Side-chain replacements in a minibinder against a VapC family toxin

The target is a bacterial VapC family toxin of a type II toxin-antitoxin system.

Target sequence: MNVLLDTHVLLWTLADSRKLSPAAVRVYQNPGNVIYVSAASFWEIGIKISLGKLSLHTANWTGELGKELELNGIRWLPIELAHCALVATLPFHHRDPFDRLLVAQALHEGMALMTADAALAAYEIKVVW

Starting minibinder sequence: QEELTEEERERRRRLENEELGDFLAFFALIVIKRAKKNGEDLSVDDQFDLFSVEEYDEEVVEIFREVVEENQ

The two are predicted to dock like this:
């Protein structure tokens, strides 16, 4: 199964956080599953820094995060025009633009979305939690 | 919807603070992991200074502290 992580789940996974549900841990650790992170998650971090809402210890946070992805075998999912087109047709069950793009990517790519946000279950995607 | 209610405004602030806390704590854990590999140990206070944690709302500070202390 191909699984796309939402931004918070990505961070909790890399930190080995207790906030992960037992089911999420089981899916993540199953070698039959392929784990993806979206470029949208890096963009979200960049926006928060640009707005002055987030200050990090280094300007090379993308290099640090990218190294963690590689060490954990997490694959990169770029944003494609088809993802952008699909997001334009999504109903407004959820208003966060980053989450809406993740939903569009999961729909277009036929991936399950791993998220703790129950509101995203309103979309016709496979939600893992 | 023209304007947010006071309750909705407070809800958005809480969600935003949780998110910021999670982001800060995650990057702090990367720093901790690398310090441990080099045989170094960073104090909680050192990490507070490194990430300017005192400049955030109290909710963010508490999330950061909890995660960092749990992983010492």
């Amino acid at each position: 199964m191909n699984v796309l992580l939402d931004t918070h789940v990505l961070l909790w996974t890399l930190a080995d956080s207790r906030k992960l549900s037992p089911a999420a841990v089981r899916v993540y650790q199953n070698p039959g599953n392929v784990i993806y992170v979206s470029a949208a998650s890096f963009w979200e971090i960049g926006i928060k820094i640009s707005l002055g809402k987030l200050s990090l210890h280094t300007a090379n946070w993308t290099g640090e995060l990218g190294k963690e992805l590689e060490l954990n075998g997490i694959r990169w999912l770029p944003i494609e025009l088809a993802h952008c087109a699909l997001v334009a047709t999504l109903p407004f069950h959820h208003r966060d633009p980053f989450d809406r793009l993740l939903v569009a990517q999961a729909l277009h790519e036929g991936m399950a979305l791993m998220t703790a946000d129950a509101a995203l279950a309103a979309y016709e995607i496979k939600v893992v939690w | 919807q023209e304007e947010l209610t006071e309750e909705e405004r407070e809800r958005r602030r809480r969600l935003e603070n949780e998110e910021l806390g999670d982001f800060l704590a995650f990057f702090a854990l990367i720093v901790i992991k690398r310090a441990k590999k080099n045989g170094e140990d960073l104090s909680v206070d050192d990490q507070f200074d490194l990430f300017s944690v005192e400049e955030y709302d109290e909710e963010v500070v508490e999330i950061f502290r909890e995660v960092v202390e749990e992983n010492q």

Every structure and every effect on binding described here is a computational prediction, not a measurement.

The first mutant, E54Q/V67A, replaces binder residues Glu54, in a loop, and Val67, in helix 3, neither of which has a steady target contact. Its predicted binding is essentially unchanged, and the starting design remains the running best. The new residues also make no lasting contact, which may explain the tolerance. Elsewhere, binder Lys33 gains a salt bridge to target Glu68, while binder Asp22 loses one to target Lys19.

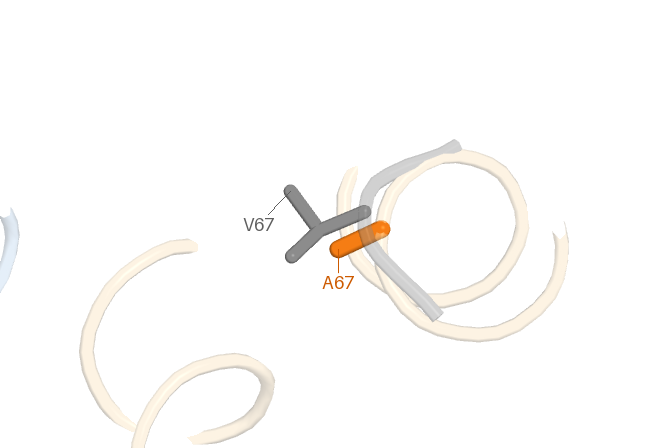
V67A, with no target residue near enough to draw; close-ups show the old side chain in gray, the new one in orange and any target residues in blue. Only one of the repeated predictions is pictured each time, with dashes for its possible hydrogen bonds; the discussion ignores those that don't recur across predictions.

E16R/E19T/F23I alters helix 1. Binder Glu16 and Glu19 form salt bridges with target Lys53 and Lys48, respectively, and binder Phe23 rests against target Thr7, Leu11, Lys48 and Leu54. The mutant is predicted to bind more weakly and is set aside. It cannot be placed reliably on the target. Removing acidic partners from both lysines is a plausible cause, although the individual effects are not separated.

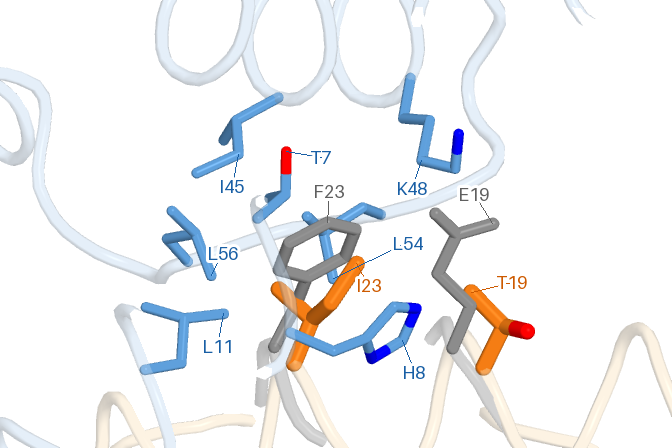
F23I and E19T, with target residues including His8, Leu11, Lys48 and Leu54.

In F27H/R34E, the binder gives up Phe27, which touches target Leu56 and Trp61, and Arg34, which lies near the like charge of target Lys67. The pair comes out behind in the prediction and is not kept. Its bound position is uncertain. Histidine may suit the nonpolar patch less well than phenylalanine, outweighing any relief of charge repulsion, but R34E could also contribute to the loss.

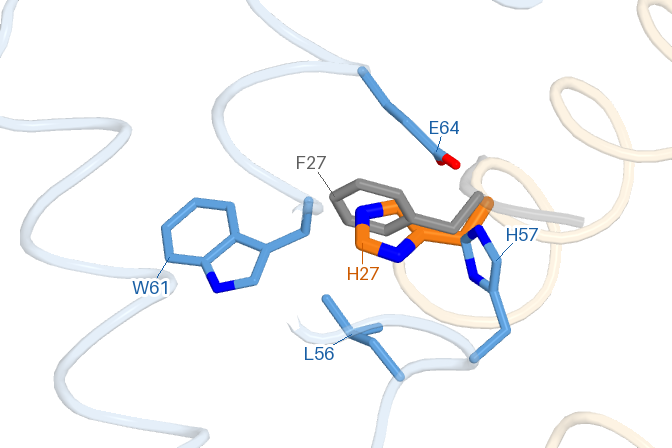
F27H overlaid on the earlier pose, beside target Leu56, His57, Trp61 and Glu64.

F51D/Y56F changes binder Phe51 in helix 2, which contacts target Leu56 and His57, and binder Tyr56 in a loop, which hydrogen-bonds to the backbone of target Ser55. The combination is predicted to be harmful and is dropped. No dependable complex emerges. Either replacement could be responsible, since aspartate brings a charge to a partly nonpolar site and phenylalanine lacks tyrosine's hydrogen-bonding hydroxyl.

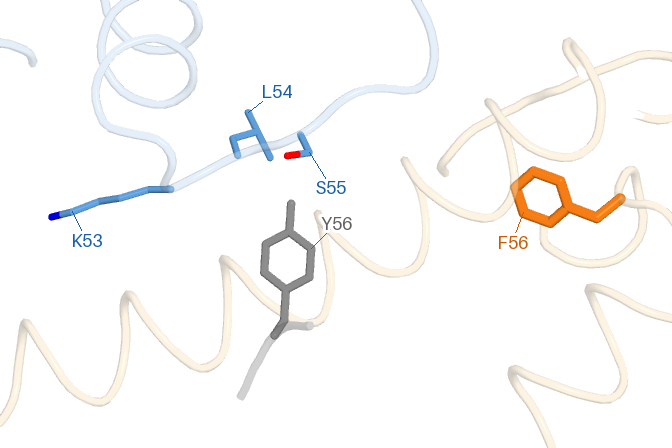
Y56F superimposed on the earlier pose, near target Lys53, Leu54 and Ser55.

F23Q/F26W replaces neighboring rings on binder helix 1. Both Phe23 and Phe26 touch target Leu11, and the latter also reaches target Ala15. Weaker binding is predicted, so the running best stands. The new contacts are unresolved. Polar glutamine may be a poor partner for the target's leucines, or tryptophan may be too bulky for its site.

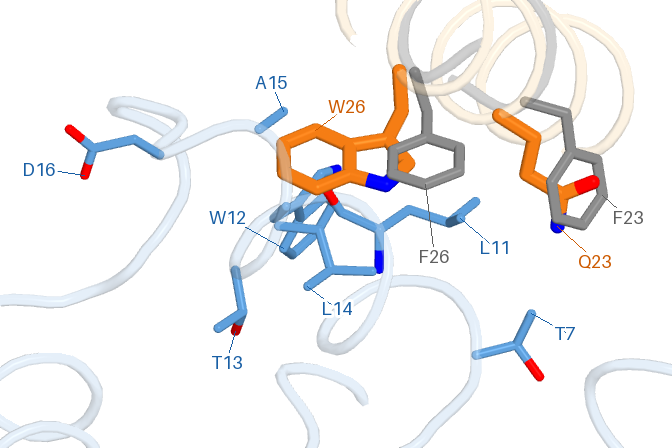
F23Q and F26W laid onto the earlier pose, with target residues including Thr7, Leu11, Trp12 and Ala15.

The single replacement E19L removes binder Glu19, which touches target His8 and pairs with target Lys48, but also sits near the negative charge of target Glu44. This mutant comes out behind in the prediction and is discarded. It has no well-defined bound position. The glutamate's polar interactions appear to be worth more than the repulsion they bring, and leucine cannot supply them.

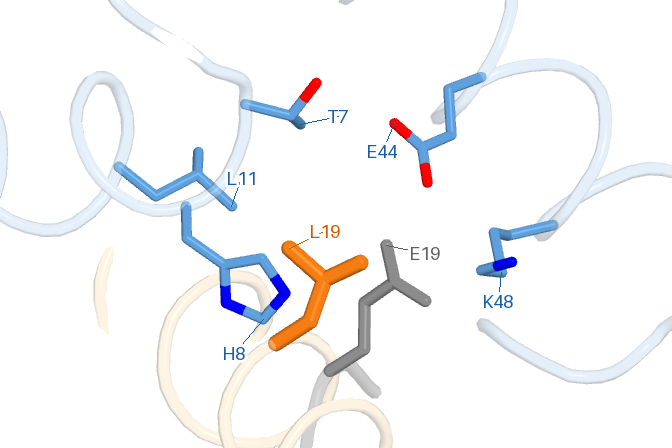
E19L among target Thr7, His8, Leu11, Glu44 and Lys48.

L20I/F26L/V67A exchanges nonpolar side chains. Binder Leu20 lies against target Lys53 and Leu54, binder Phe26 against target Leu11 and Ala15, and binder Val67 has no steady partner. The mutant is predicted to bind more tightly and becomes the running best. Ile20 keeps the old contacts and adds target Lys48, Leu26 meets target Leu11 and Trp12, and Ala67 stays off the interface. A better fit of helix 1 is the likely reason, although no replacement can be credited individually.

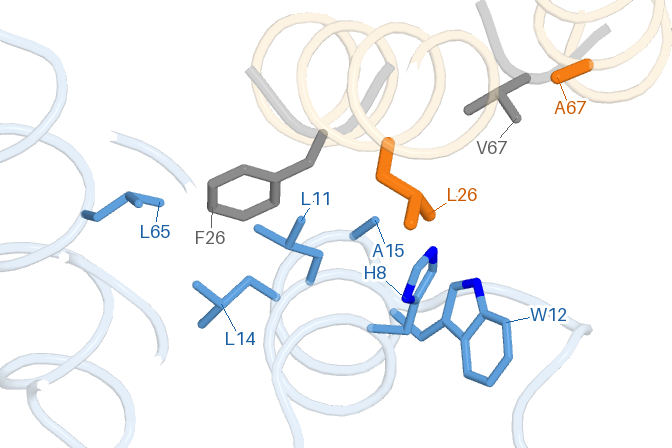
F26L and V67A, with target residues including Leu11, Trp12, Leu14 and Ala15.

On this new background, I20G/I30F/L50S replaces binder Ile20, along with binder Ile30, which contacts target Leu14 and Ala15, and binder Leu50, which contacts target His57 from helix 2. It falls far behind in the prediction and is rejected. Without a trustworthy complex, the cause is open. Glycine removes side-chain packing and tends to destabilize helices, phenylalanine adds bulk, and serine gives up nonpolar surface.

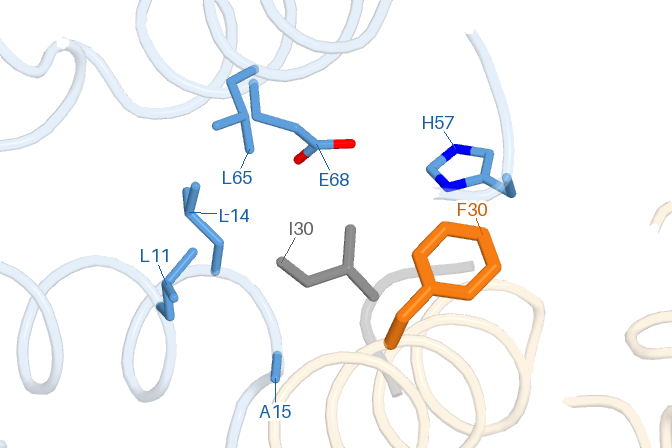
I30F overlaid on the earlier pose, with target residues including Leu14, Ala15, Leu65 and Glu68.

L15D puts a charge in place of binder Leu15, a helix 1 residue with no steady target contact. The replacement is predicted to be harmless but offers no clear gain, and it is not carried forward. Asp15 likewise stays clear of the target, which probably explains the tolerance. Other contacts rearrange, with binder Leu26 trading target Trp12 for target Leu14.

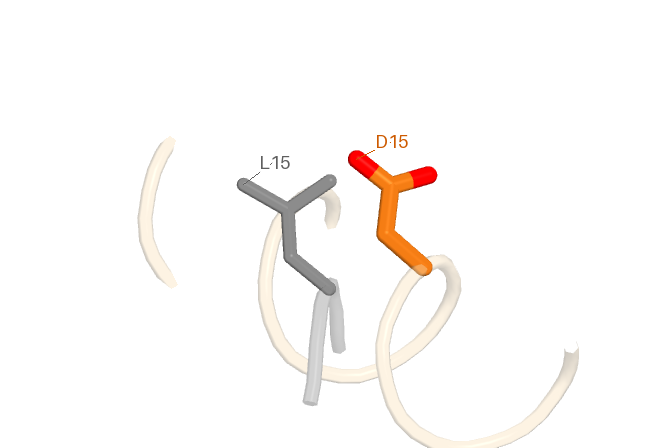
L15D, with no target residue close enough to be shown.

K33L/Y56F changes binder side chains that hydrogen-bond to the target's backbone: Lys33 of helix 1 reaches target Leu14, and Tyr56 reaches target Ser55. The mutant is predicted to bind much more weakly and is not retained. Its placement is unreliable. Neither new side chain can form the original hydrogen bond, so the loss of either or both may matter.

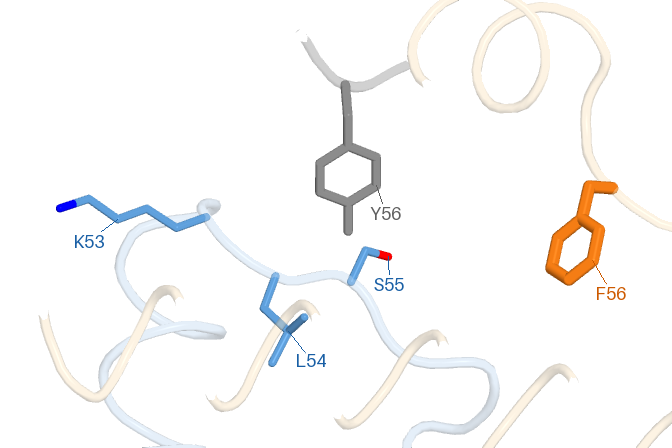
Y56F laid onto the earlier pose, alongside target Lys53, Leu54 and Ser55.

D22L/F51L introduces leucine at binder Asp22, which only grazes target His8 and Lys19 from helix 1, and at binder Phe51, which rests on target Leu56 and His57. The pair comes out ahead in the prediction and becomes the running best. Leu22 settles against target Leu11 and Trp12, while Leu51 retains target Leu56. The binder also shifts, bringing its Leu15 to target His8 and its Glu16 into a salt bridge with target Lys48. Covering nonpolar surface with leucine in place of a loosely engaged acid may explain the gain, but F51L could share in it.

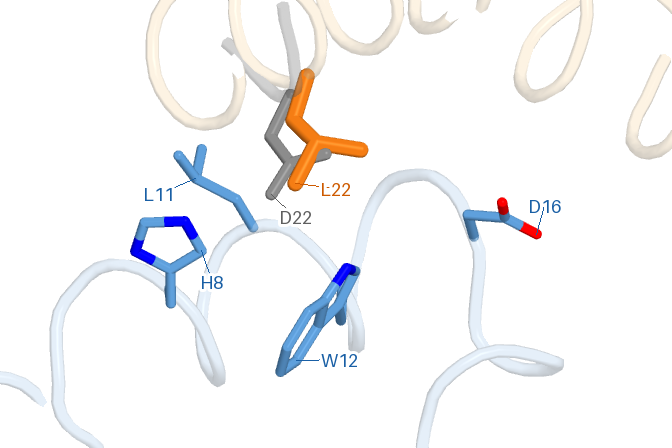
D22L with the old binder laid onto the new pose, near target His8, Leu11, Trp12 and Asp16.

L50T replaces binder Leu50, now in only glancing contact with target His57. The change is predicted to be harmful, and leucine stays. Thr50 makes a backbone hydrogen bond to target His57, but binder Leu51 loses target Leu56 and binder Leu26 loses target Leu65. Threonine is polar and less favorable in a helix, so it may disturb the surrounding packing by more than the new bond repays.

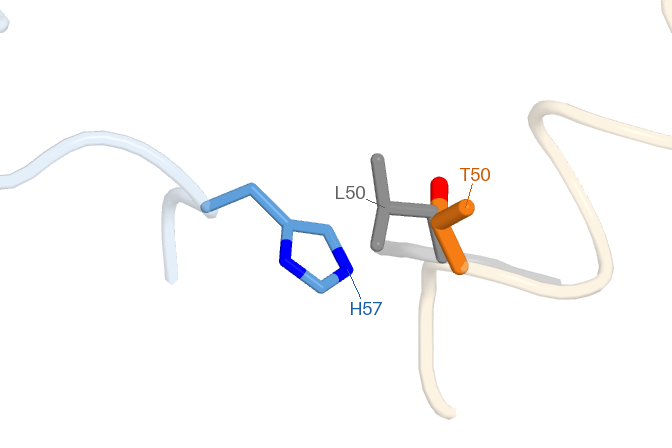
L50T next to target His57.

E18W/E19R/E70S removes acidic residues from binder helices 1 and 3. Glu18 and Glu19 both hydrogen-bond to target His8, with the former touching target Trp12 and the latter pairing with target Lys48. Binder Glu70 forms a salt bridge with target Arg18. Far weaker binding is predicted, and the mutant is dropped. No bound arrangement is established. Lost salt bridges and an arginine facing target Lys48 are plausible causes, as is the bulk of tryptophan.

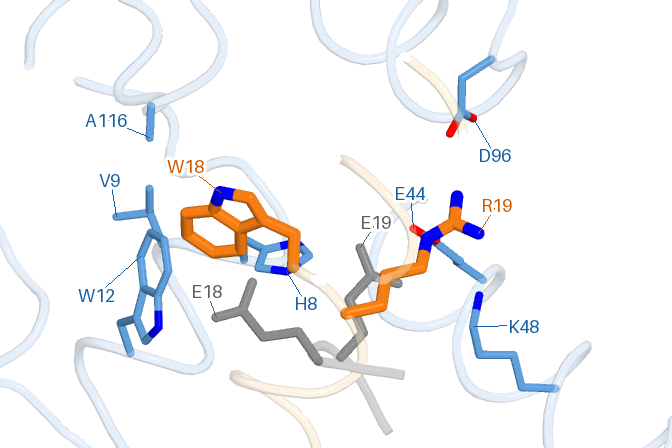
E18W and E19R superimposed on the earlier pose, with target residues including His8, Trp12, Glu44 and Lys48.

E19D/Y56N shortens binder Glu19, the partner of target His8 and Lys48, and binder Tyr56, the partner of target Ser55. It comes out far behind in the prediction, leaving the running best unchanged. Its contacts cannot be assigned. Aspartate keeps the charge and asparagine can still hydrogen-bond, which suggests that reach and shape matter at one or both sites.

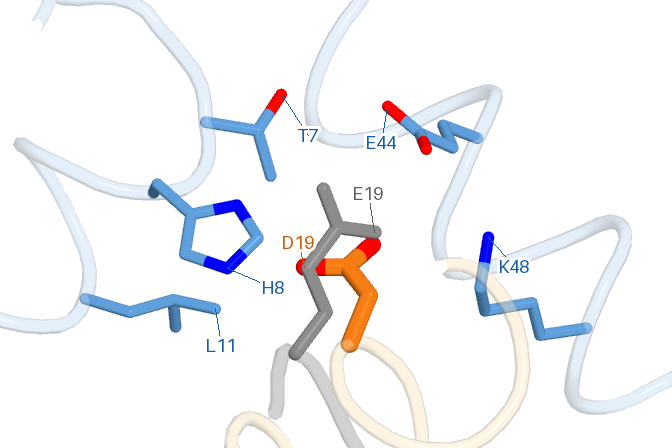
E19D overlaid on the earlier pose, among target Thr7, His8, Leu11, Glu44 and Lys48.

N17R/E19L/L51D again replaces binder Glu19, together with binder Asn17 in helix 1, which has no steady contact, and binder Leu51, which touches target Leu56. The set is predicted to be very harmful and is discarded. It yields no reliable complex. E19L is already unfavorable alone in the starting design, and an aspartate beside target Leu56 may add to the cost.

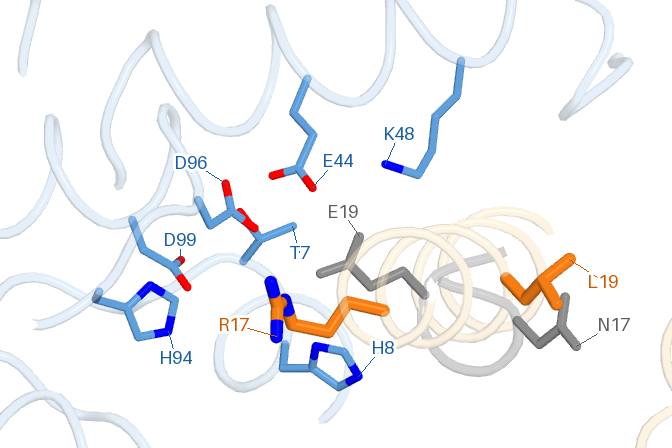
E19L and N17R laid onto the earlier pose, with target residues including His8, Glu44, Lys48 and Asp96.

E19H changes only binder Glu19, which lies against target Leu11 while bonding to target His8 and Lys48. This mutant is predicted to bind far more weakly, so glutamate is retained. The histidine's contacts are uncertain. Although polar, it cannot form a salt bridge with lysine, which supports the inference that this site favors a negative charge.

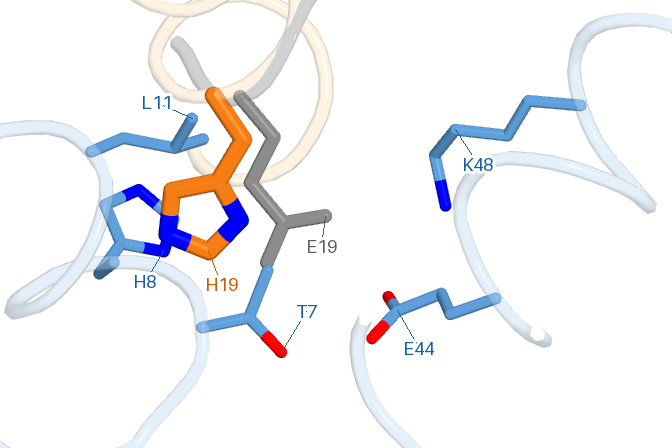
E19H superimposed on the earlier pose, near target Thr7, His8, Leu11, Glu44 and Lys48.

Y56H changes only binder Tyr56, the loop residue bonded to the backbone of target Ser55. The prediction puts it far behind, and it is not kept. No dependable set of new contacts is available. Histidine is aromatic and can hydrogen-bond, but it is shorter and probably cannot put a polar group where tyrosine holds its hydroxyl.

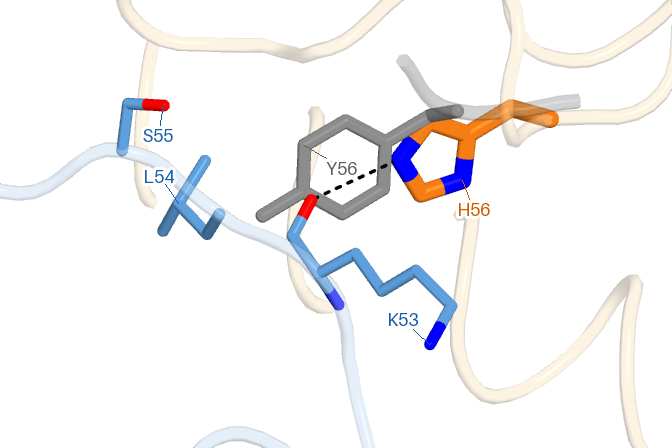
Y56H beside target Lys53, Leu54 and Ser55.

E2Y/E19D/Y56F replaces binder Glu2, a loop residue that brushes target Arg95, along with the binder's partners for target Lys48 and Ser55. Predicted binding is much weaker, and the running best stands. The bound position is again unresolved. A shorter acid and a missing hydroxyl would fit the earlier losses at binder positions 19 and 56, while the effect of E2Y is unknown.

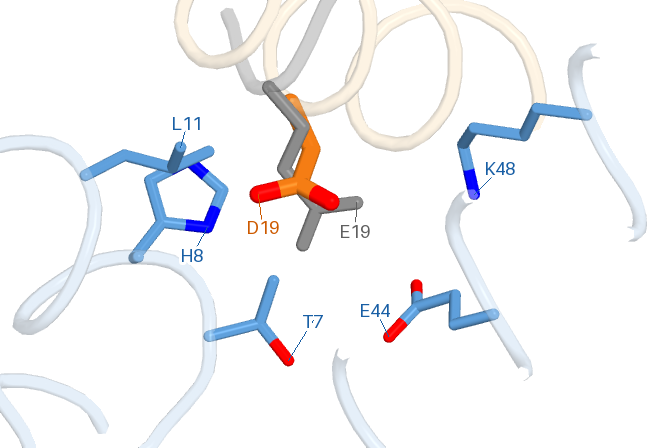
E19D laid onto the earlier pose, with target Thr7, His8, Leu11, Glu44 and Lys48.

F23V reduces the size of binder Phe23, which now contacts target Leu11, Ile45, Leu54, Leu56, Trp61 and Leu65. The replacement is predicted to be helpful and is carried forward. Val23 keeps target Leu11, Ile45, Leu54 and Leu56 but no longer reaches the others, and binder Glu16 loses its salt bridge to target Lys48. These contacts do not explain the gain. A compact nonpolar side chain may simply fit with less strain.

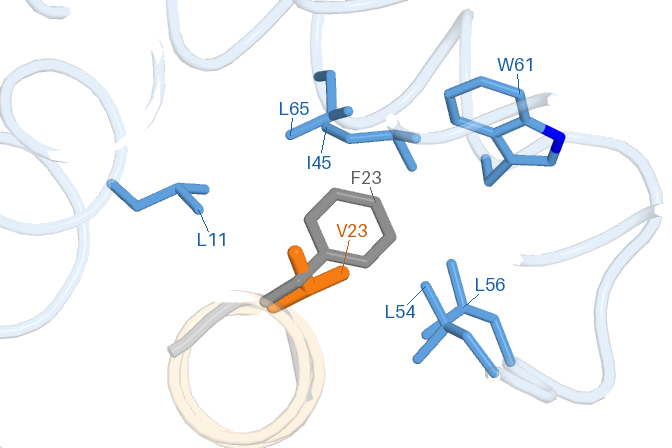
F23V among target Leu11, Ile45, Leu54, Leu56, Trp61 and Leu65.

This last mutant is the best design overall. It carries L20I/D22L/F23V/F26L/F51L/V67A, comes out far ahead of the starting design in the prediction, and has a confidently modelled interface.

Final minibinder sequence: QEELTEEERERRRRLENEEIGLVLALFALIVIKRAKKNGEDLSVDDQFDLLSVEEYDEEVVEIFREAVEENQ

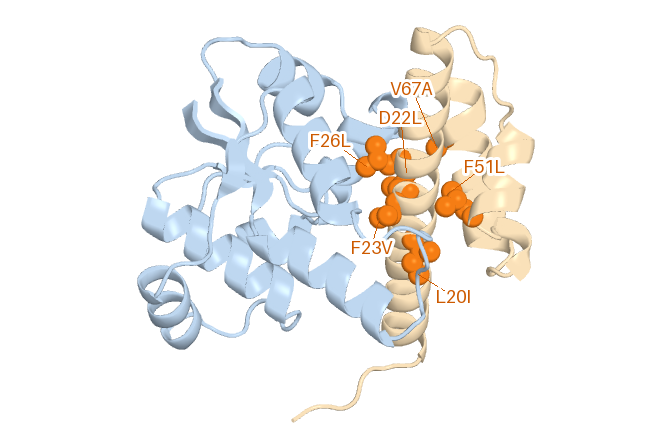
The whole final complex, with the target in pale blue, the binder in pale orange and the side chains that differ from the start as orange spheres.

Against this target, the predictions favor a binder helix with a continuous nonpolar face built largely from aliphatic side chains. Binder Leu22, Val23 and Leu26 together cover target Leu11, Trp12, Leu14, Ile45, Leu54, Leu56 and Leu65, while binder Ile20 lies along target Lys48 and Lys53. Binder Phe27 keeps an aromatic ring against target Trp61, and binder Leu51 supports the patch from helix 2. Among the retained replacements, only F23V is shown to help on its own in the prediction.

The clearest predicted polar preferences are glutamate at binder position 19, engaging target His8 and Lys48, and tyrosine at binder position 56, reaching the backbone of target Ser55. Every mutant that alters either comes out behind in the prediction. Complementary charges surround the final interface, with binder Glu2, Glu16, Glu66 and Glu70 meeting basic target residues and binder Arg11 and Arg34 meeting acidic ones, although none is tested alone.

The predictions argue against removing the charge of binder Glu19, exchanging binder Tyr56 for a shorter residue, or putting threonine at binder position 50. With less certainty, since the evidence comes from combined replacements, they also disfavor a shorter acid at binder position 19, glycine at 20, and polar side chains at 23, 27 and 51.